The target is a ParE-like toxin domain-containing protein from Enterobacterales, possibly a single domain of it.

Target sequence: MQLAEFRICQRATPSVVRKATRFIAAWQRGERIYKRLQTNGYIKIDIGPFWRLLSKDGGGHWHLMSHEAYNREIKK

Starting nanobody binder, numbered sequentially along the chain: EVQLVESGGGLVQAGGSLRLSCVASGIDLSTAYMAWYRQPPGNERDWVATIYRGSINYADSVKGRFTVSRDNAKNTLYLQMNSLEPEDTATYYCWDILNDIWGQGTLVTVSS

Co-folded model of the target and the binder:
Amino acid sequence: MQLAEFRICQRATPSVVRKATRFIAAWQRGERIYKRLQTNGYIKIDIGPFWRLLSKDGGGHWHLMSHEAYNREIKK
Amino acid sequence: EVQLVESGGGLVQAGGSLRLSCVASGIDLSTAYMAWYRQPPGNERDWVATIYRGSINYADSVKGRFTVSRDNAKNTLYLQMNSLEPEDTATYYCWDILNDIWGQGTLVTVSS
């Protein structure tokens, strides 16, 4: 858990990327700023209404994606 | 105080290579969330790469051609740019994401 991999959506503005990075740093400090999805056990962090951080492996890898991409991803 | 200074930009022919440097002071690059961005003429800044410790991620448009590295002893972040194309013409910036500090940028011009 020492290294959190963070993939950036090309269309995310620097402002969105910075907010996402602040949440990942908070998660690394042990803060409970995420929600766990009941259907698959993934964890997510909301970044305003349009962006999501998703981890399928309990915070080992975080993916920043649009809300629309997130909705498609969690239905798989 | 945190300062970032980019250098290494210049004019290069298509297919050529350049290595950019970002010298940091006031922070320890070994633990920082850093990124390379570029701003093409008349356009918004585009993400190029992110580095945090040993995790490095690249934009699809530069993957395989650009390589990020870090020299912790010199507190310097590098961007090695190979197989340059005219579309790579931009001002390149390094960014300390959490502190929200940008360098002044270094201009790269790729001629056809």

Every structure and effect reported here comes from a computed prediction of the interface, not from measurement.

## Candidate 1

The binder mutations Tyr52Pro/Asp100Ser are disfavored by the calculation relative to the starting design, which remains the reference. In CDR2, Tyr52 only grazes target residues 2 to 4, whereas proline packs on target Glu5. In CDR3, Asp100 lies against target Arg18, which serine hardly reaches. Removing a negative charge beside this arginine may outweigh the new packing.

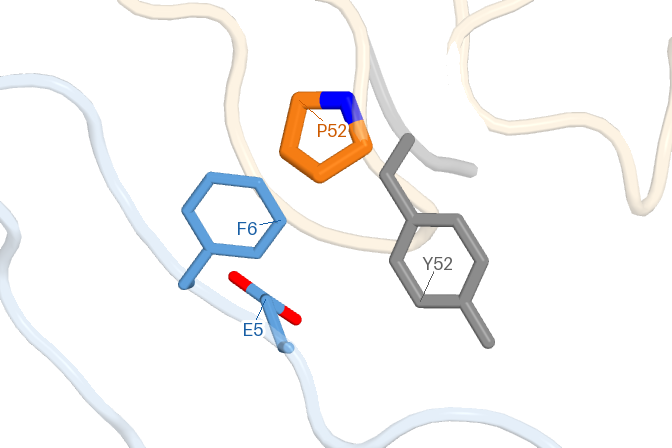
Tyr52Pro near target Glu5 and Phe6, with the old binder laid onto the new pose, the old side chain gray, the new one orange and target residues blue. Only one of the repeated predictions is pictured each time, with dashes for its possible hydrogen bonds; the text follows the consensus of the predictions, so the two can differ.

## Candidate 2

Tyr33Gln/Asn57Ser leaves the calculation essentially indifferent, and the reference stands. Gln33, in CDR1, keeps the tyrosine's packing on target Phe6 and adds a hydrogen bond to its backbone. Ser57 trades contact with target Arg7 for a hydrogen bond to the backbone of target Ile8. Such bonds may do little more than replace those made with water.

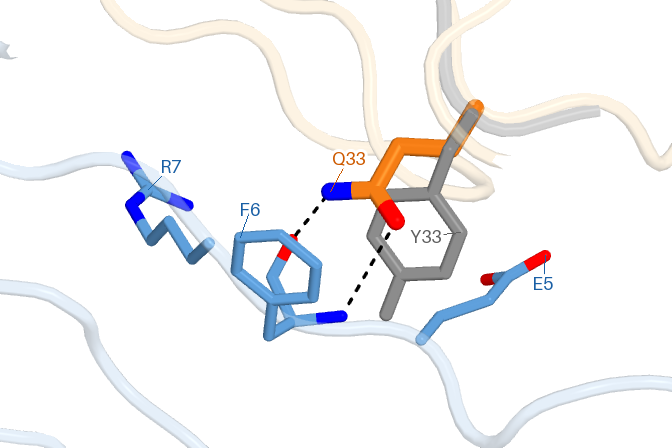
Tyr33Gln near target Glu5, Phe6 and Arg7, with the old binder laid onto the new pose.

## Candidate 3

Ser55Leu/Leu98Ala is strongly disfavored and yields no reliable model of the complex. In the reference, Ser55 skims target Glu5, while Leu98 rests on target Thr21 and forms a backbone hydrogen bond to target Arg18. Alanine would remove most of that nonpolar surface from the target helix, though the added bulk at 55 could also contribute.

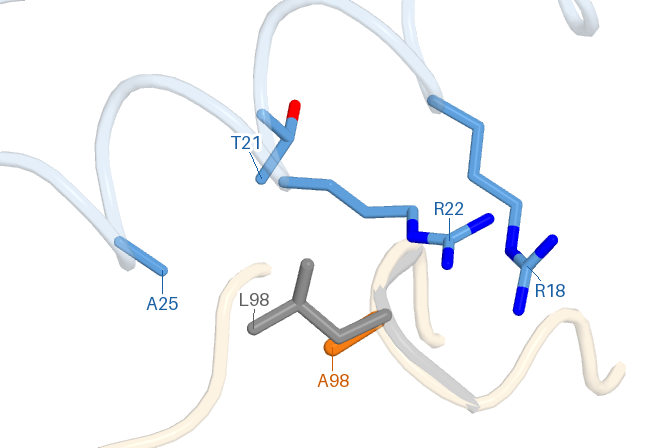
Leu98Ala laid onto the earlier pose, near target Arg18, Thr21, Arg22 and Ala25.

## Candidate 4

The calculation strongly favors Asn57Tyr/Tyr58Phe, which becomes the reference. Asn57 packs only on target Arg7, but tyrosine extends along the target strand from Glu5 through Phe6 to Arg7. Neither residue at 58 makes a lasting contact. Elsewhere, binder Tyr33 gains packing on target Ala25 and Gln28 and a hydrogen bond to the latter, while binder Tyr37 leaves target Pro14. Fuller engagement of both strand and helix plausibly explains the gain.

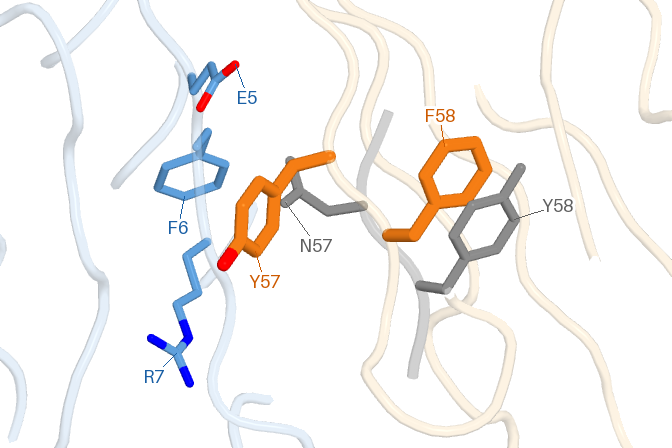
Asn57Tyr/Tyr58Phe beside target Glu5, Phe6 and Arg7.

## Candidate 5

Arg53Asn/Leu98Ile is heavily disfavored. Asn53 loses the arginine's contact with target Met1. Ile98 retains target Thr21 and the backbone bond to Arg18, but exchanges Arg22 for Leu3. The pose shifts, drawing binder Tyr33 from the target's Thr21, Ala25 and Gln28 toward its Leu3 and Phe6. Either the shorter residue at 53 or the altered branching at 98 could unsettle the fit.

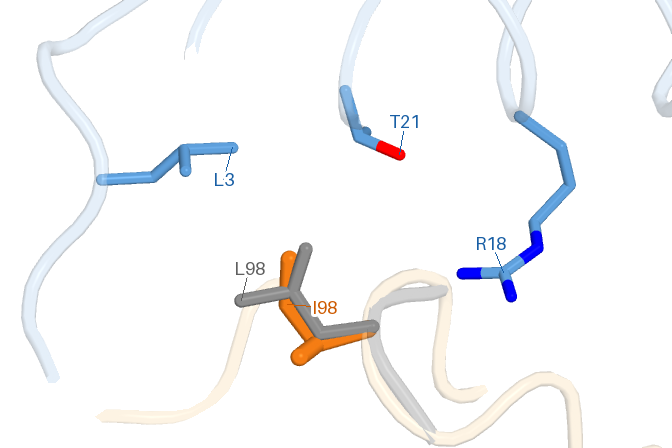
Leu98Ile near target Leu3, Arg18 and Thr21, with the old binder laid onto the new pose.

## Candidate 6

With Thr50Pro/Ile97Gln, the design is sharply disfavored and its placement becomes uncertain. Thr50 in the reference packs on target Phe6 and Ile8 and hydrogen-bonds to the Phe6 backbone, but proline has no hydrogen bond donor. Glutamine also puts a polar group where Ile97 covers target Arg18 and Thr21. Either change could be responsible.

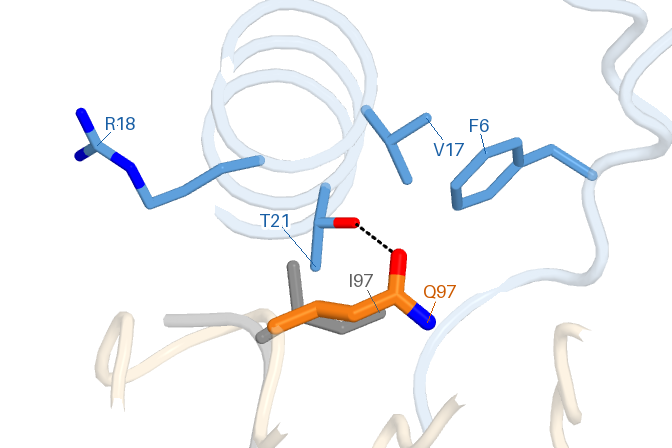
Ile97Gln with target Phe6, Val17, Arg18 and Thr21.

## Candidate 7

The calculation disfavors Ser55Phe/Tyr57Val. Valine touches the same target residues as tyrosine, Glu5 through Arg7. Phe55 packs on target Leu3 and Glu5 but gives up the serine's hydrogen bond to the backbone of target Ala4. That exchange is the likelier cost, suggesting that a small polar residue suits this spot.

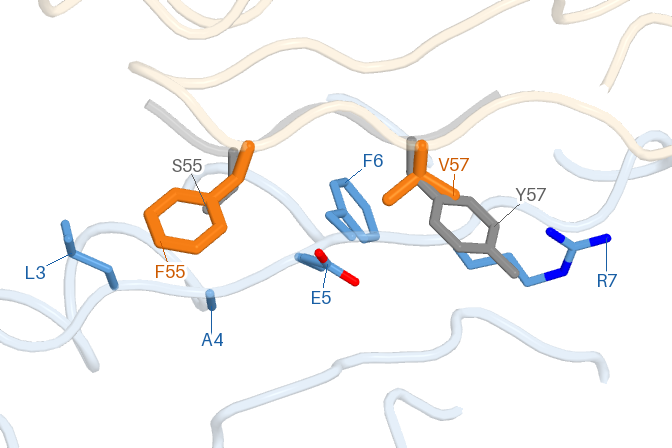
Ser55Phe/Tyr57Val along target Leu3 to Arg7.

## Candidate 8

Tyr52Ile/Tyr57Ile is favored by the calculation and replaces the reference, with Phe58 carried forward. Ile57 preserves the contacts with target Glu5 through Arg7. Ile52 keeps target Phe6 but loses the tyrosine's packing on Thr21 and Ile24 and its hydrogen bond to Thr21. Binder framework residues Glu44 and Asp46 now form salt bridges with target Arg11, while binder Trp47 and Trp95 release target Gln10 and Arg18, respectively. The smaller side chains may let the binder settle into this charge pairing.

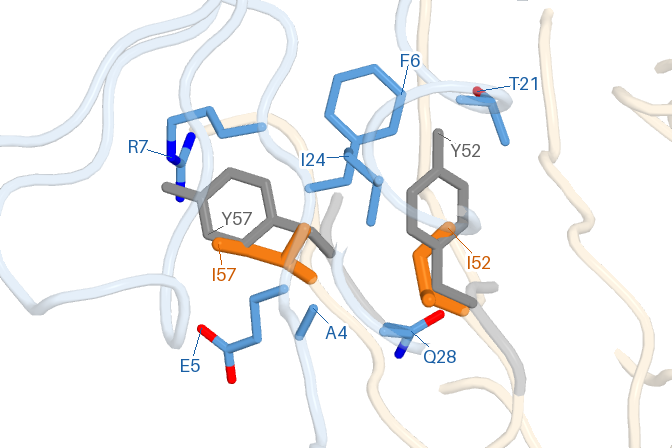
Tyr52Ile/Tyr57Ile with target Ala4 to Arg7, Thr21, Ile24 and Gln28.

## Candidate 9

Ser55Arg/Ile97Gly is strongly disfavored, and the model cannot place the binder with confidence. Glycine deletes the side chain that covers target Val17, Arg18 and Thr21 and probably loosens CDR3. Arginine might be expected to complement target Glu5, which Ser55 touches, but any such benefit fails to rescue the pair.

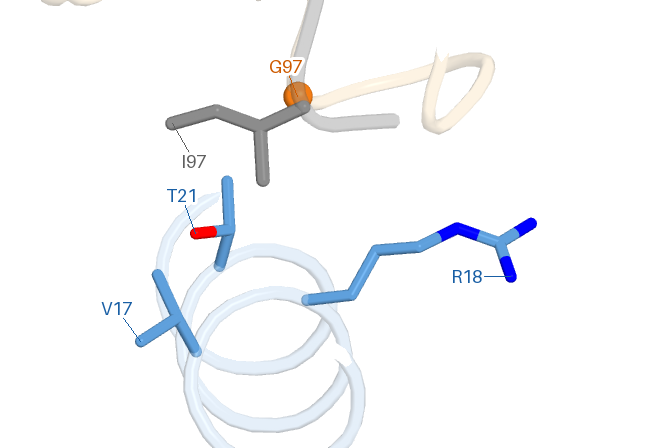
Ile97Gly laid onto the earlier pose, near target Val17, Arg18 and Thr21.

## Candidate 10

The calculation strongly disfavors Ile52Tyr/Leu98Phe and settles on no dependable arrangement. Tyrosine at 52, beside target Phe6, was accommodated in earlier references, so suspicion falls mainly on 98. A rigid aromatic ring may not fit where leucine lies against target Thr21 and Arg22.

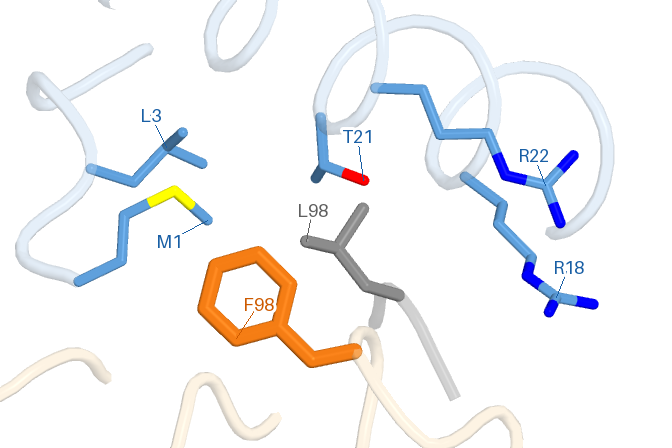
Leu98Phe with target Met1, Leu3, Arg18, Thr21 and Arg22.

## Candidate 11

Ser55Met/Ile57Leu is disfavored by a wide margin. Met55 adds target Ala4 to the serine's contact with Glu5, whereas Leu57 loses Glu5 and keeps Phe6 and Arg7. Although binder Trp95 regains target Arg18, both salt bridges to target Arg11 disappear. Their loss may matter more than the modest local changes.

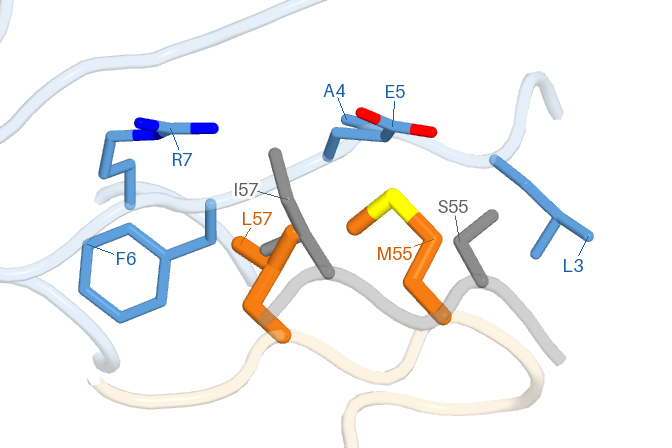
Ser55Met/Ile57Leu along target Leu3 to Arg7.

## Candidate 12

Ile57Asn/Leu98Phe is also strongly disfavored. Of the isoleucine's three target partners, Asn57 retains only Arg7. Phe98 merely brushes its target neighbors, losing the close packing on Thr21 and Arg22 and the backbone bond to Arg18. As the pose shifts, binder Tyr33 leaves target Ala25 and Gln28 for Leu3. The resemblance to candidate 5 suggests that leucine at 98 helps seat the binder on the helix.

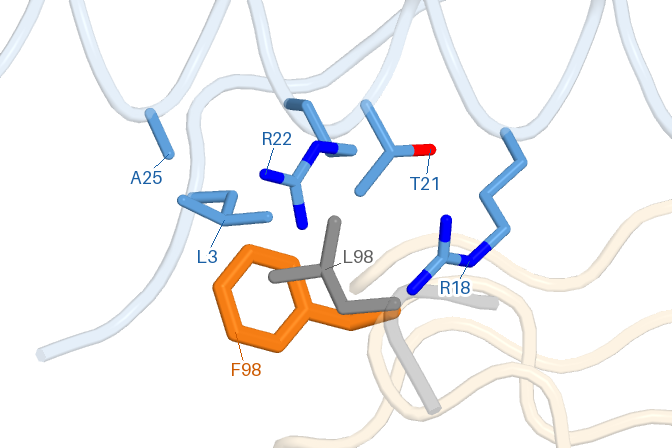
Leu98Phe with target Leu3, Arg18, Thr21, Arg22 and Ala25.

## Candidate 13

For Tyr33Glu/Arg53Met, the calculation is strongly unfavorable. Glu33 keeps target Thr21 but loses Ala25 and Gln28, including the hydrogen bond. Met53 moves from the arginine's target partner, Met1, to Ala4, Ile24 and Gln28, and the salt bridges to target Arg11 vanish. A carboxylate is probably a poor substitute for a ring on this uncharged stretch of helix.

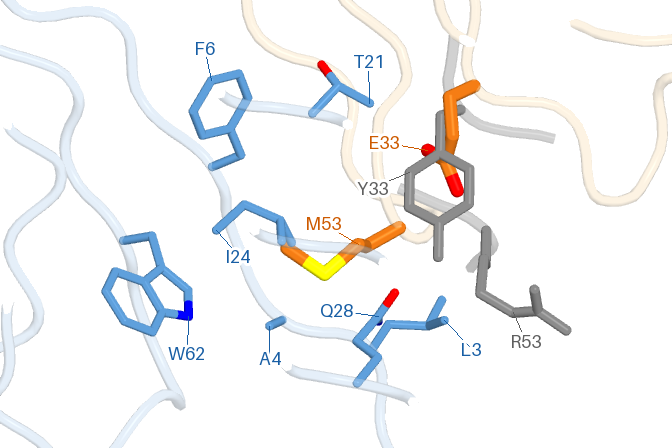
Tyr33Glu/Arg53Met near target Ala4, Phe6, Thr21, Ile24 and Gln28.

## Candidate 14

The calculation favors Ile52Leu/Ile57Ala, making it the new reference. Leu52 reaches target Ile24 as well as Phe6, joining hydrophobic residues of the helix and strand. Ala57 gives up most of the isoleucine's strand contact, but binder Ser55 packs on target Ala4 and regains the hydrogen bond to its backbone. Extensive packing at 57 thus seems dispensable in this setting.

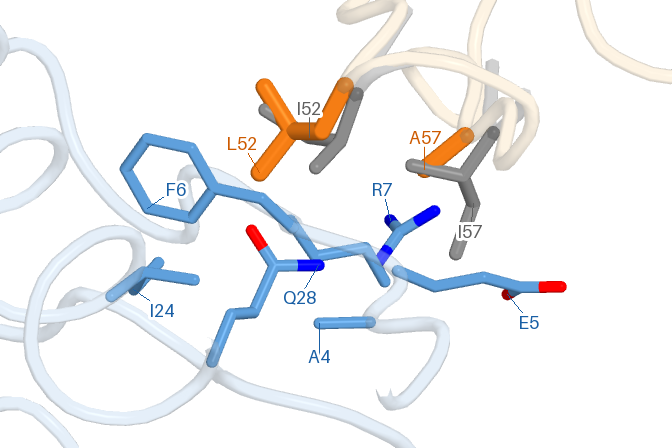
Ile52Leu/Ile57Ala with target Ala4 to Arg7, Ile24 and Gln28.

## Candidate 15

Tyr33Asn/Leu98Val is heavily disfavored, leaving no trustworthy pose. Both mutations shorten side chains that rest on the target helix, Tyr33 on its Thr21, Ala25 and Gln28, and Leu98 on its Thr21 and Arg22. The replacements probably cannot span the same surface.

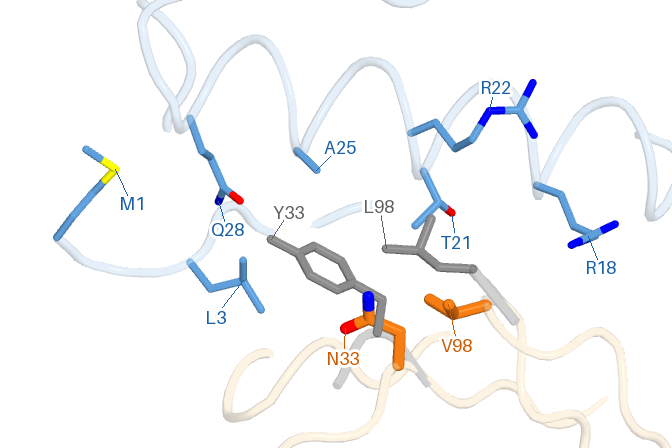
Tyr33Asn/Leu98Val near target Arg18, Thr21, Arg22, Ala25 and Gln28.

## Candidate 16

Ala57Val/Phe58Tyr is neither favored nor disfavored, so the reference is kept. Valine restores packing on target Glu5 through Arg7, but binder Ser55 loses its hold on target Ala4, and the two effects may cancel. Residue 58 bonds to target Arg7 through its own backbone in either form, consistent with the hydroxyl mattering little.

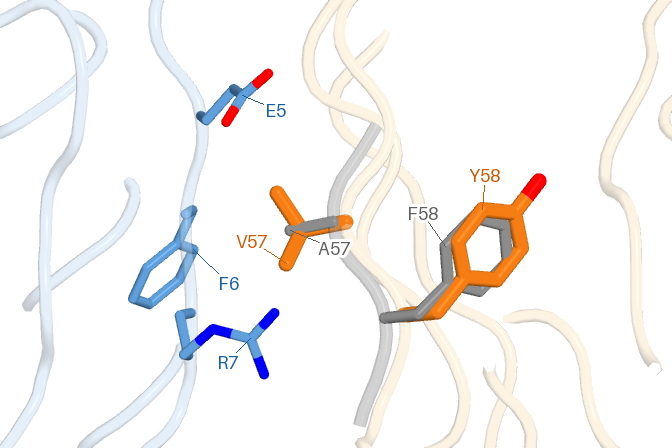
Ala57Val/Phe58Tyr beside target Glu5, Phe6 and Arg7.

## Candidate 17

The calculation sharply disfavors Leu52Trp/Asp100Ala and finds no convincing complex. Tryptophan may be too large for the space leucine fills against target Phe6 and Ile24. Alanine also removes the acidic group near target Arg18, as serine does in candidate 1, and the two effects cannot be separated.

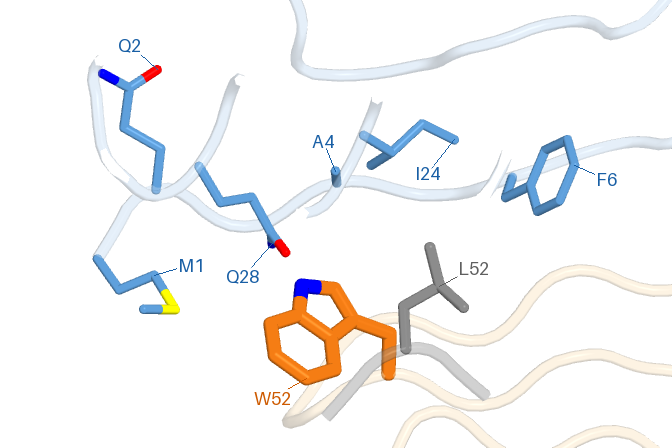
Leu52Trp laid onto the earlier pose, near target Ala4, Phe6, Ile24 and Gln28.

## Candidate 18

Phe58Glu/Leu98Asn is strongly disfavored, with the binding mode unresolved. Phe58 bonds to target Arg7 through its backbone, so glutamate need not break that link, although losing the ring could disturb the binder's local structure. Asparagine puts a polar amide where leucine covers target Thr21 and Arg22, a plausible source of the penalty.

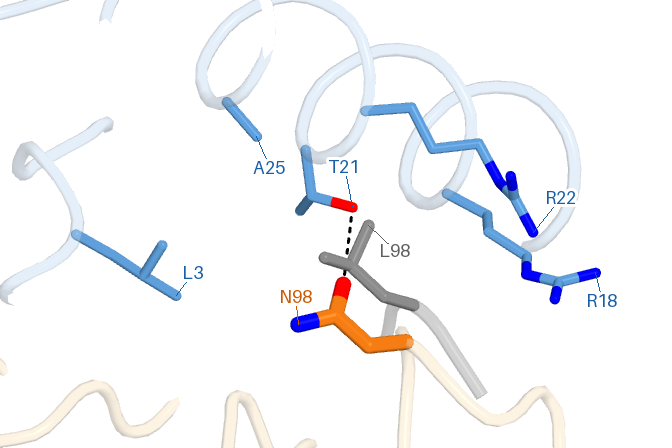
Leu98Asn with target Leu3, Arg18, Thr21, Arg22 and Ala25.

## The resulting design

Candidate 14 is the best overall. It differs from the start by Tyr52Leu/Asn57Ala/Tyr58Phe, is strongly favored over it, and has a confidently predicted interface.

Final sequence: EVQLVESGGGLVQAGGSLRLSCVASGIDLSTAYMAWYRQPPGNERDWVATILRGSIAFADSVKGRFTVSRDNAKNTLYLQMNSLEPEDTATYYCWDILNDIWGQGTLVTVSS

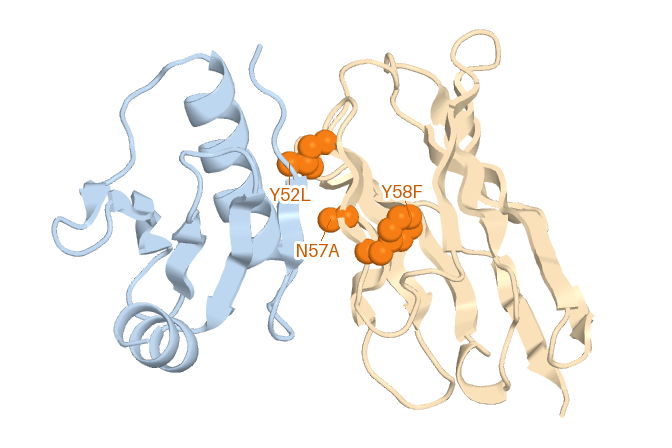
The final complex, with the target pale blue, the binder pale orange and side chains that differ from the start as orange spheres.

The predictions favor a binder that engages the target's strand and helix together. Against the helix, they favor Tyr33, Ile97 and Leu98, whose largely nonpolar side chains surround target Thr21, with the backbones of the latter two bonding to target Arg18. Binder Trp95 and Trp102 add packing on target Pro14. Along the strand, Thr50 and Ser55 supply small hydrogen-bonding groups for the target backbone, and a medium aliphatic residue at 52 fits against target Phe6 and Ile24. Position 57 accepts alanine or valine, and 58 either phenylalanine or tyrosine. Acidic binder residues complement the target's arginines: Glu44 and Asp46 at Arg11, Asp60 at Arg7, and Asp100 near Arg18.

Because mutations always come in pairs, individual preferences remain inferences. With that caveat, the predictions argue against replacing Leu98, even conservatively, putting glycine or a polar residue at 97, enlarging Ser55, placing proline at 50 or tryptophan at 52, removing Arg53 or Asp100, and shortening Tyr33 once it lies on the helix.